Scientist: Which surface does this minibinder cover on its target, phosphohistidine phosphatase from Zobellella?

The target sequence is: MTDHTTPKLLTLVRHAKSSWDDPALADVDRPLGERGRRDLPAMAAYATTRLPPPDLILCSPARRTRETALAFADALGCPEGRLQFEPDLYEASGRRILALLRRQPERIGHLLLVGHMPGLGELSRMLCGAPDDKFPTCAILHMRLGMLRWNGLQAGGGELLWYQTPRQQGLRHG

The 63-residue starting binder is: MDEKAKEFAELGKLGDDAKLADEVLEYVKEEYGEKSYKVLKKWKKVKDPKEFIKNMAYYLDEG

Colleague: A patch made mostly of loops. The target's W20 and P23 offer rings to pack against, its R14, K17 and R30 supply positive charge, and its E91 is acidic. The binder meets them mainly with helices 3 and 4. All structures and binding outcomes here are computed, not measured. Each mutant is built on and compared with the reference, the best design so far.

Scientist: What does K54L+Y59S do?

Colleague: Computed binding goes down sharply, with no reliable placement of the binder. In helix 4, K54 forms a salt bridge with target E91, and Y59 rests against target W20. Leucine lacks the charge and serine the ring, so either loss could be responsible.

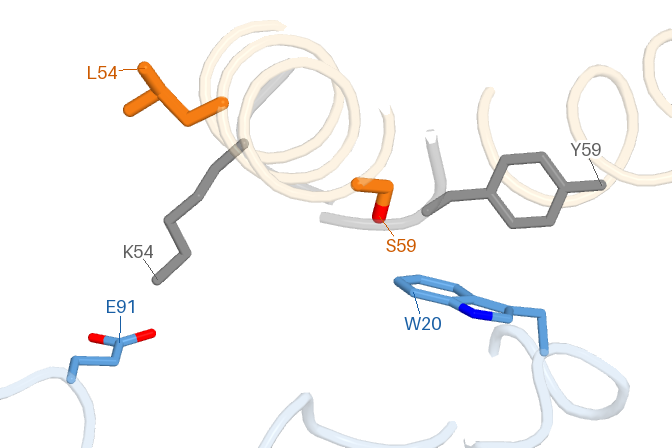
K54L+Y59S overlaid on the reference pose near target W20 and E91, with old side chains gray, new ones orange and target residues blue. Each close-up shows one of several predicted models, with close polar atoms joined by dashes; the discussion ignores those that don't recur across predictions.

Scientist: And K47W+E62D?

Colleague: It comes out far behind in the prediction, without a dependable pose. The binder's loop residue K47 hydrogen-bonds to the backbone of target P23 and L25. Its E62, in helix 4, hydrogen-bonds to target K17 and S18, pairs with R30 and lies against T137. Tryptophan may fit the loop poorly, or the shorter aspartate may not reach those partners.

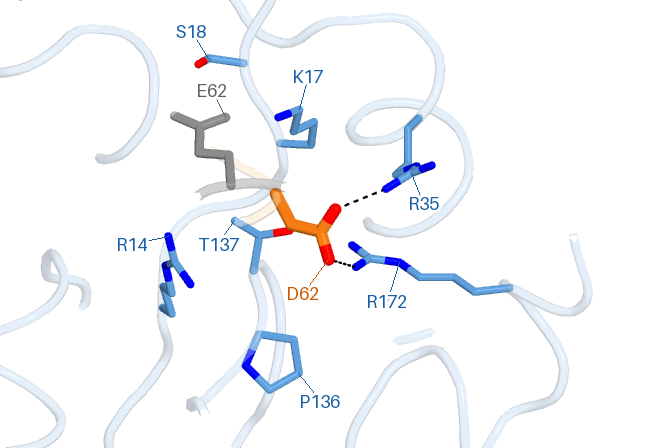
E62D near target R14, K17, S18 and T137.

Scientist: How about K42R+V46F?

Colleague: It is predicted to be very damaging, leaving the complex uncertain. In helix 3, V46 sits against target P23, which K42 only grazes. Phenylalanine might crowd the proline, but the substitutions aren't separated.

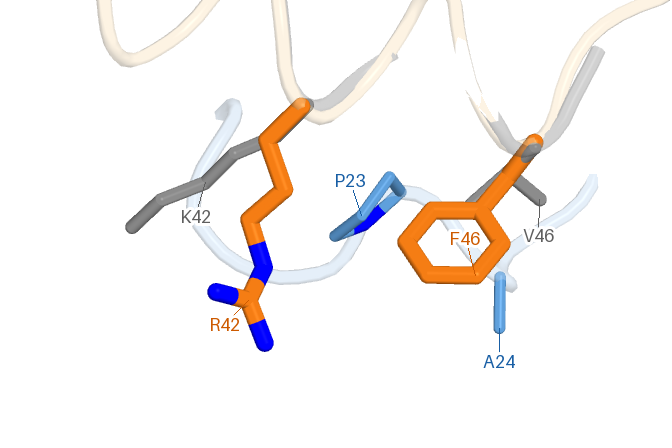
K42R+V46F overlaid on the reference pose beside target P23 and A24.

Scientist: What happens with W43Y+Y58G?

Colleague: Computed binding goes up, and this becomes the reference. In helix 3, Y43 keeps tryptophan's hydrogen bond to the target's W20 backbone and its packing with W20 and P23, while giving up D22 and R30. In helix 4, Y58 packs against target W20, D27 and E91 and hydrogen-bonds to E91, whereas glycine merely brushes W20. Lost contacts don't explain a gain; perhaps less bulk lets the helices settle better. Neither substitution can take sole credit.

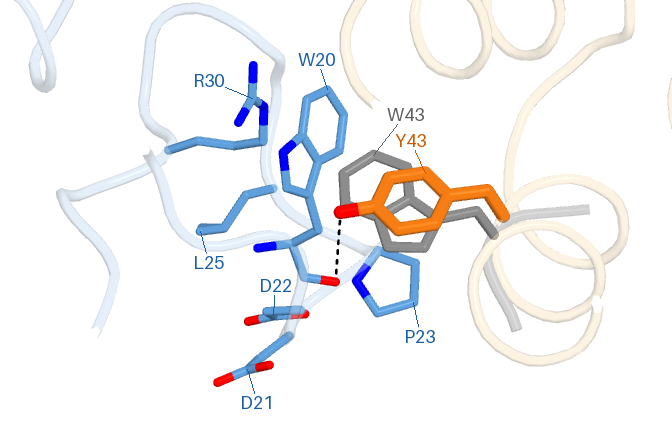
W43Y among target W20, D22, P23 and R30.

Scientist: What about A57K?

Colleague: The predicted effect is strongly negative, and no convincing complex emerges. A57, in helix 4, has no persistent target contact, so no lost interaction accounts for this. A long, charged side chain may be hard to accommodate there.

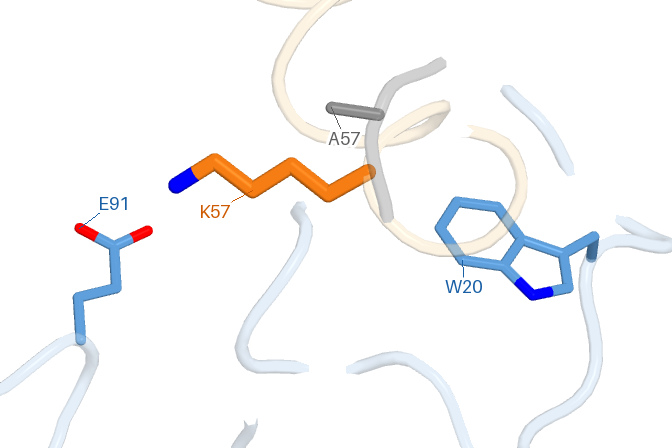
A57K overlaid on the reference pose near target W20 and E91.

Scientist: How does K6M+Y59F fare?

Colleague: It badly underperforms in silico, with its placement unresolved. K6, in helix 1, doesn't steadily touch the target, while binder Y59 meets target W20. Phenylalanine keeps the ring and drops the hydroxyl, but this pair can't tell us which substitution matters.

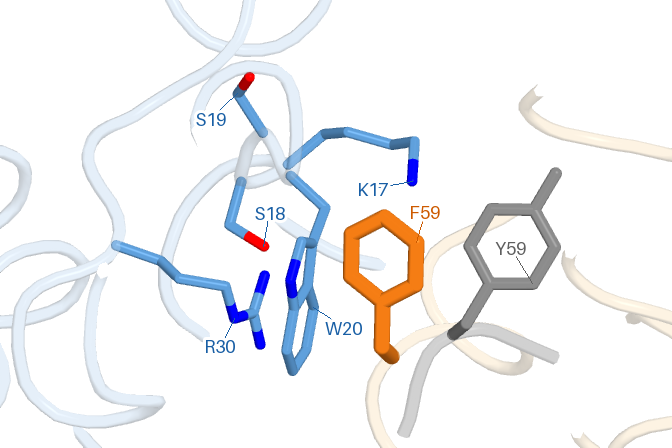
Y59F near target K17, S18, W20 and R30.

Scientist: And G58Y+G63D?

Colleague: Computed binding falls steeply, and the pose is unreliable. Binder G58 only skims target W20, and the terminal G63 skims target K17 and R35. Restoring tyrosine may bring crowding, or aspartate may disturb the tail despite the positive charges nearby.

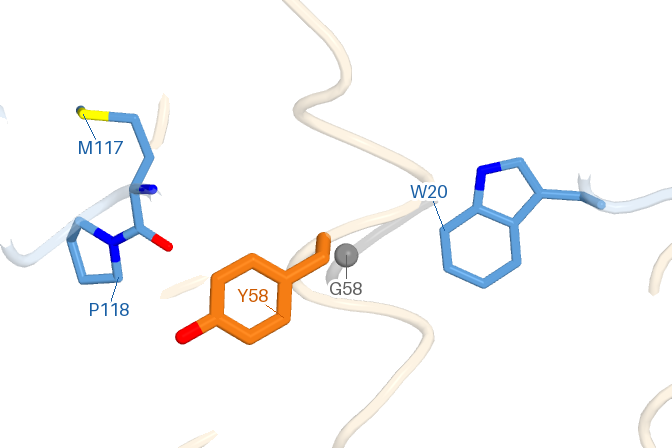
G58Y overlaid on the reference pose near target W20, M117 and P118.

Scientist: What does K6A+K54R give?

Colleague: A strongly negative predicted effect. Binder position 6 still has no lasting contact, and R54 loses lysine's salt bridge to target E91, although binder N55 gains packing against target W20. Positive charge alone apparently doesn't secure that bridge, though K6A could contribute.

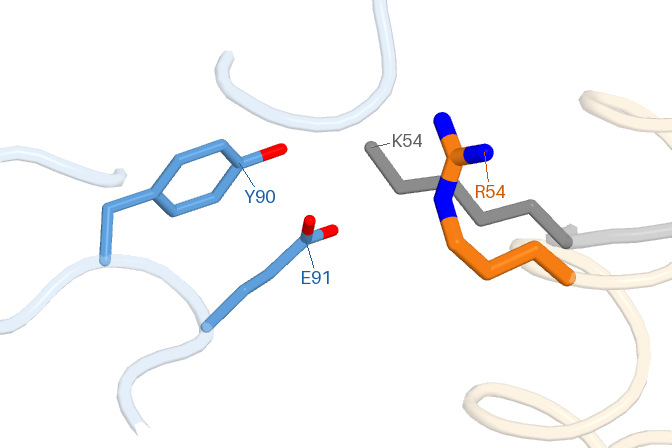
K54R beside target Y90 and E91.

Scientist: What about K38E?

Colleague: It lands far behind in the prediction, with no trustworthy pose. K38, in helix 3, has no regular partner on the target, so the contacts don't explain the cost of reversing its charge.

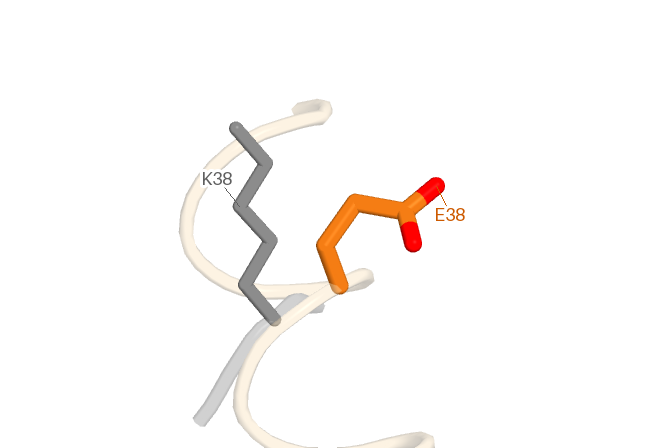
K38E overlaid on the reference pose, with no target residue close enough to draw.

Scientist: And E62Q?

Colleague: It is predicted to be severely damaging, and the binder's position becomes uncertain. Binder E62 lies against target W20 and T137, hydrogen-bonds to K17 and S18, and forms a salt bridge with R30. Glutamine is similar in size and can hydrogen-bond, which suggests that the negative charge matters.

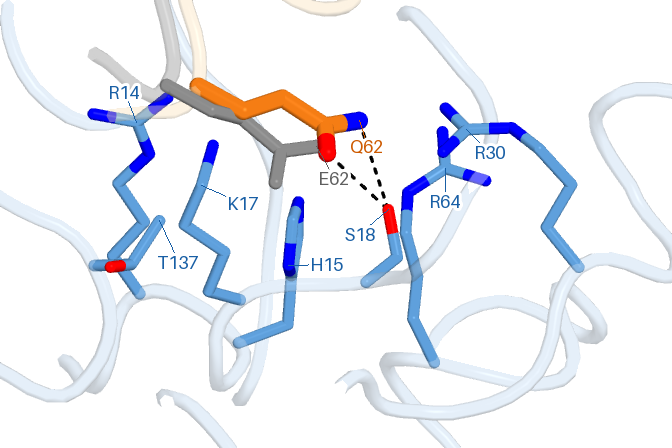
E62Q among target K17, S18, R30 and T137.

Scientist: How does Y43W+E62K compare?

Colleague: It underperforms heavily in silico, yielding no credible pose. Binder Y43 contacts target W20 and P23, as tryptophan does in the starting design. Suspicion therefore falls more on E62K, which replaces target R30's acidic partner with a like charge, though it isn't isolated.

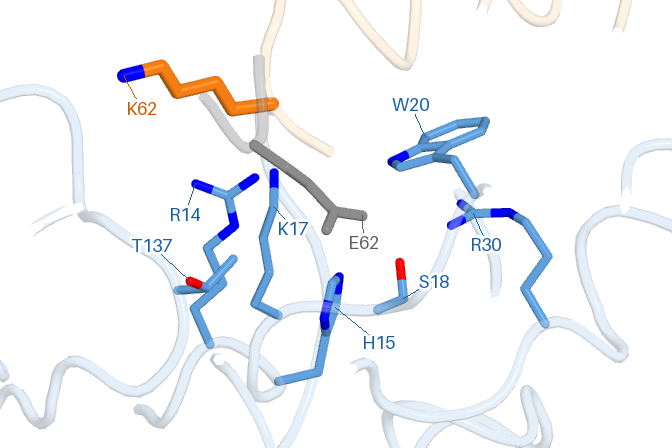
E62K among target K17, S18, W20 and R30.

Scientist: What about E62R?

Colleague: Computed binding drops a long way, again without a settled pose. Arginine cannot replace glutamate's salt bridge to target R30, and its bulk and charge probably suit this basic pocket poorly.

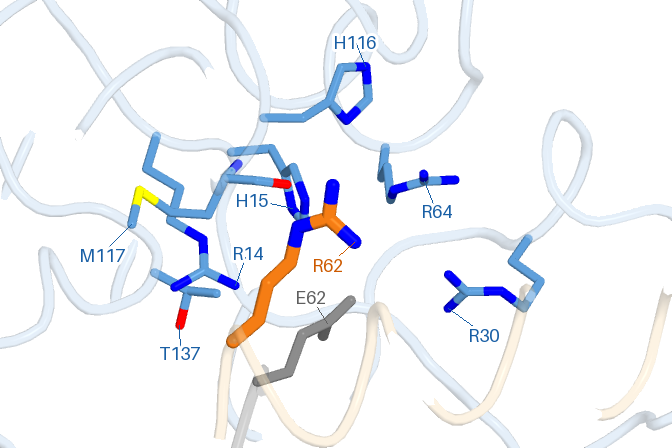
E62R overlaid on the reference pose among target R14, H15, R30 and R64.

Scientist: What happens with K38E+G63L?

Colleague: It comes out ahead in the prediction, and both substitutions enter the reference. Binder E38 makes no sustained contact, and L63, like glycine, only grazes target K17 and R35. Elsewhere, binder N55 gains packing with target W20, and binder E62 gains a backbone hydrogen bond to target R35. Since K38E alone fares badly, G63L makes the difference in this background, perhaps by restraining the flexible tail.

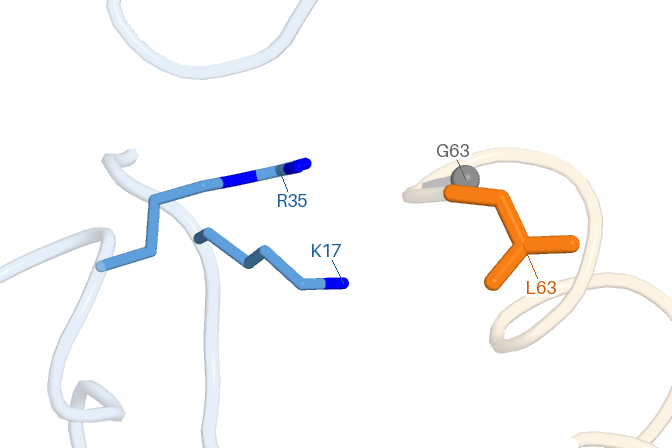
G63L beside target K17 and R35.

Scientist: And K19A?

Colleague: It is predicted to be advantageous and joins the reference. Neither lysine nor alanine at this helix 2 position steadily contacts the target. Alanine favors helices and might stabilize the fold, but the interface offers no explanation.

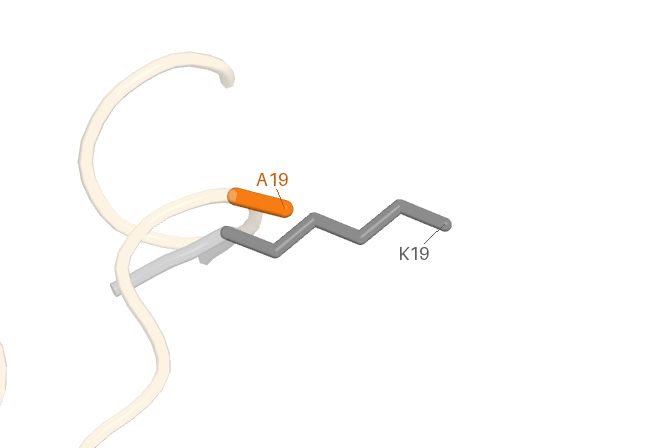
K19A, with no target residue close enough to draw.

Scientist: How about Y59F alone?

Colleague: Computed binding goes down. Binder F59 still packs against target W20, so the hydroxyl seems to contribute something these contacts don't reveal.

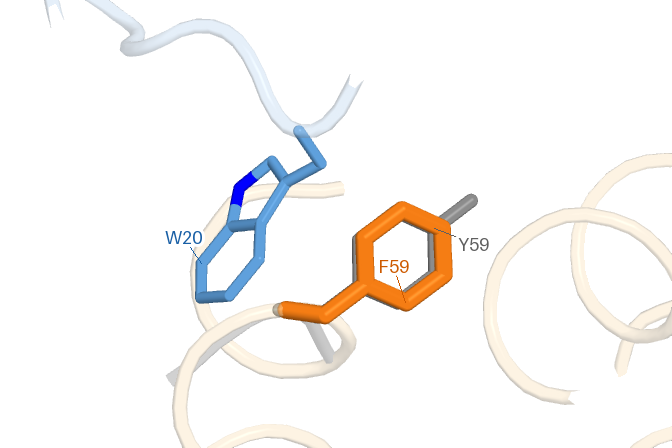
Y59F beside target W20.

Scientist: What does K4R+V46A do?

Colleague: The predicted effect is large and negative. Position 4, in helix 1, has no steady contact either way, and binder A46 still meets target P23. However, binder Y43 loses its hydrogen bond to target W20, and binder K54 and D61 lose their salt bridges to target E91 and R14. New packing of binder M1 against target P118 and binder V39 against target W20 apparently doesn't compensate, nor does a backbone hydrogen bond from D61 to R14.

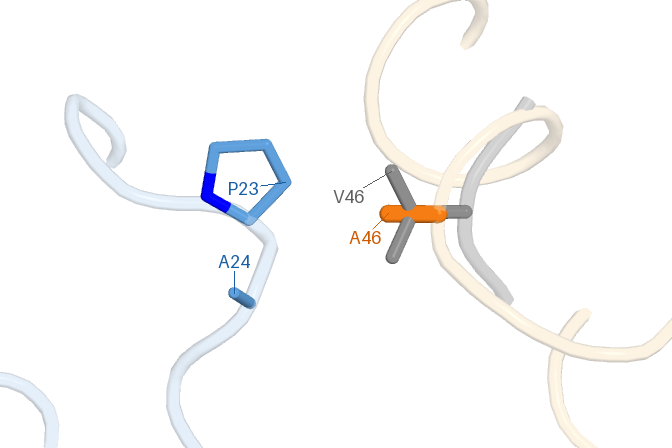
V46A beside target P23 and A24.

Scientist: And V46A alone?

Colleague: It also falls far behind in the prediction, so K4R isn't needed for the damage. Contact with target P23 persists, yet the same hydrogen bond and salt bridges disappear, even as binder E62 gains a bridge to target R64. Valine may act as a spacer that aligns the wider interface.

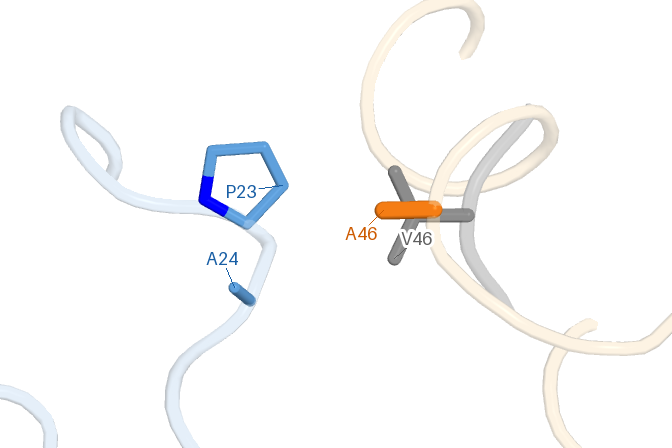
V46A near target P23 and A24.

Scientist: What about A57K on this reference?

Colleague: It underperforms by a wide margin in silico. This time there is a pose to inspect, but binder K57, like alanine, makes no lasting target contact, so the cause remains unclear.

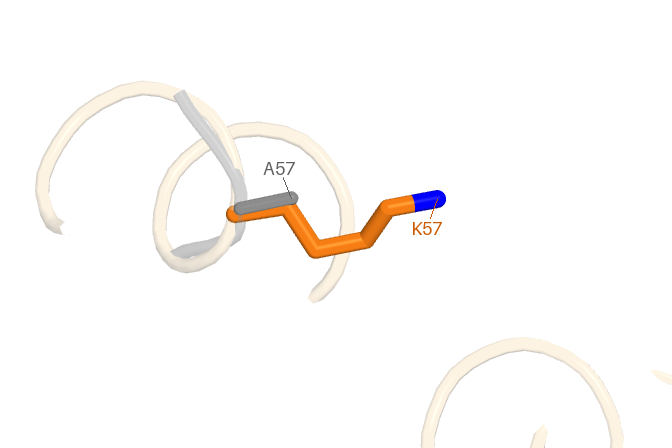
A57K, with no target residue close enough to draw.

Scientist: Which design is best overall?

Colleague: The one carrying K19A+K38E+W43Y+Y58G+G63L. It comes out far ahead of the start in the prediction, with a confidently modelled interface that includes a backbone hydrogen bond from binder L63 to target K134.

Its sequence is: MDEKAKEFAELGKLGDDAALADEVLEYVKEEYGEKSYEVLKKYKKVKDPKEFIKNMAGYLDEL

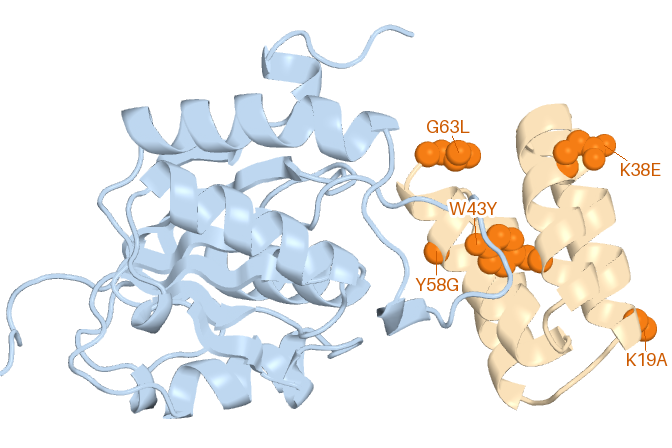
The final complex, with the target pale blue, the binder pale orange and side chains that differ from the start as orange spheres.

Scientist: So what does this target want from a binder?

Colleague: The predictions favor close packing around target W20 and P23, supplied by the binder's tyrosines at 43 and 59, valine at 46 and asparagine at 55. They also favor specific polar partners: binder E62 for target R30 and S18, binder D61 for target R14, binder K54 for target E91, and binder K47 for the target's loop backbone. In the binder, glycine at 58 is favored together with Y43, leucine at 63 together with E38, and alanine at 19 away from the interface.

They argue against a neutral or positive residue at binder position 62, alanine at 46, lysine at 57, phenylalanine at 59, and K38E alone. Phenylalanine at 46, aspartate at 62 and replacements for K47 or K54 also look risky, though that evidence comes only from paired substitutions.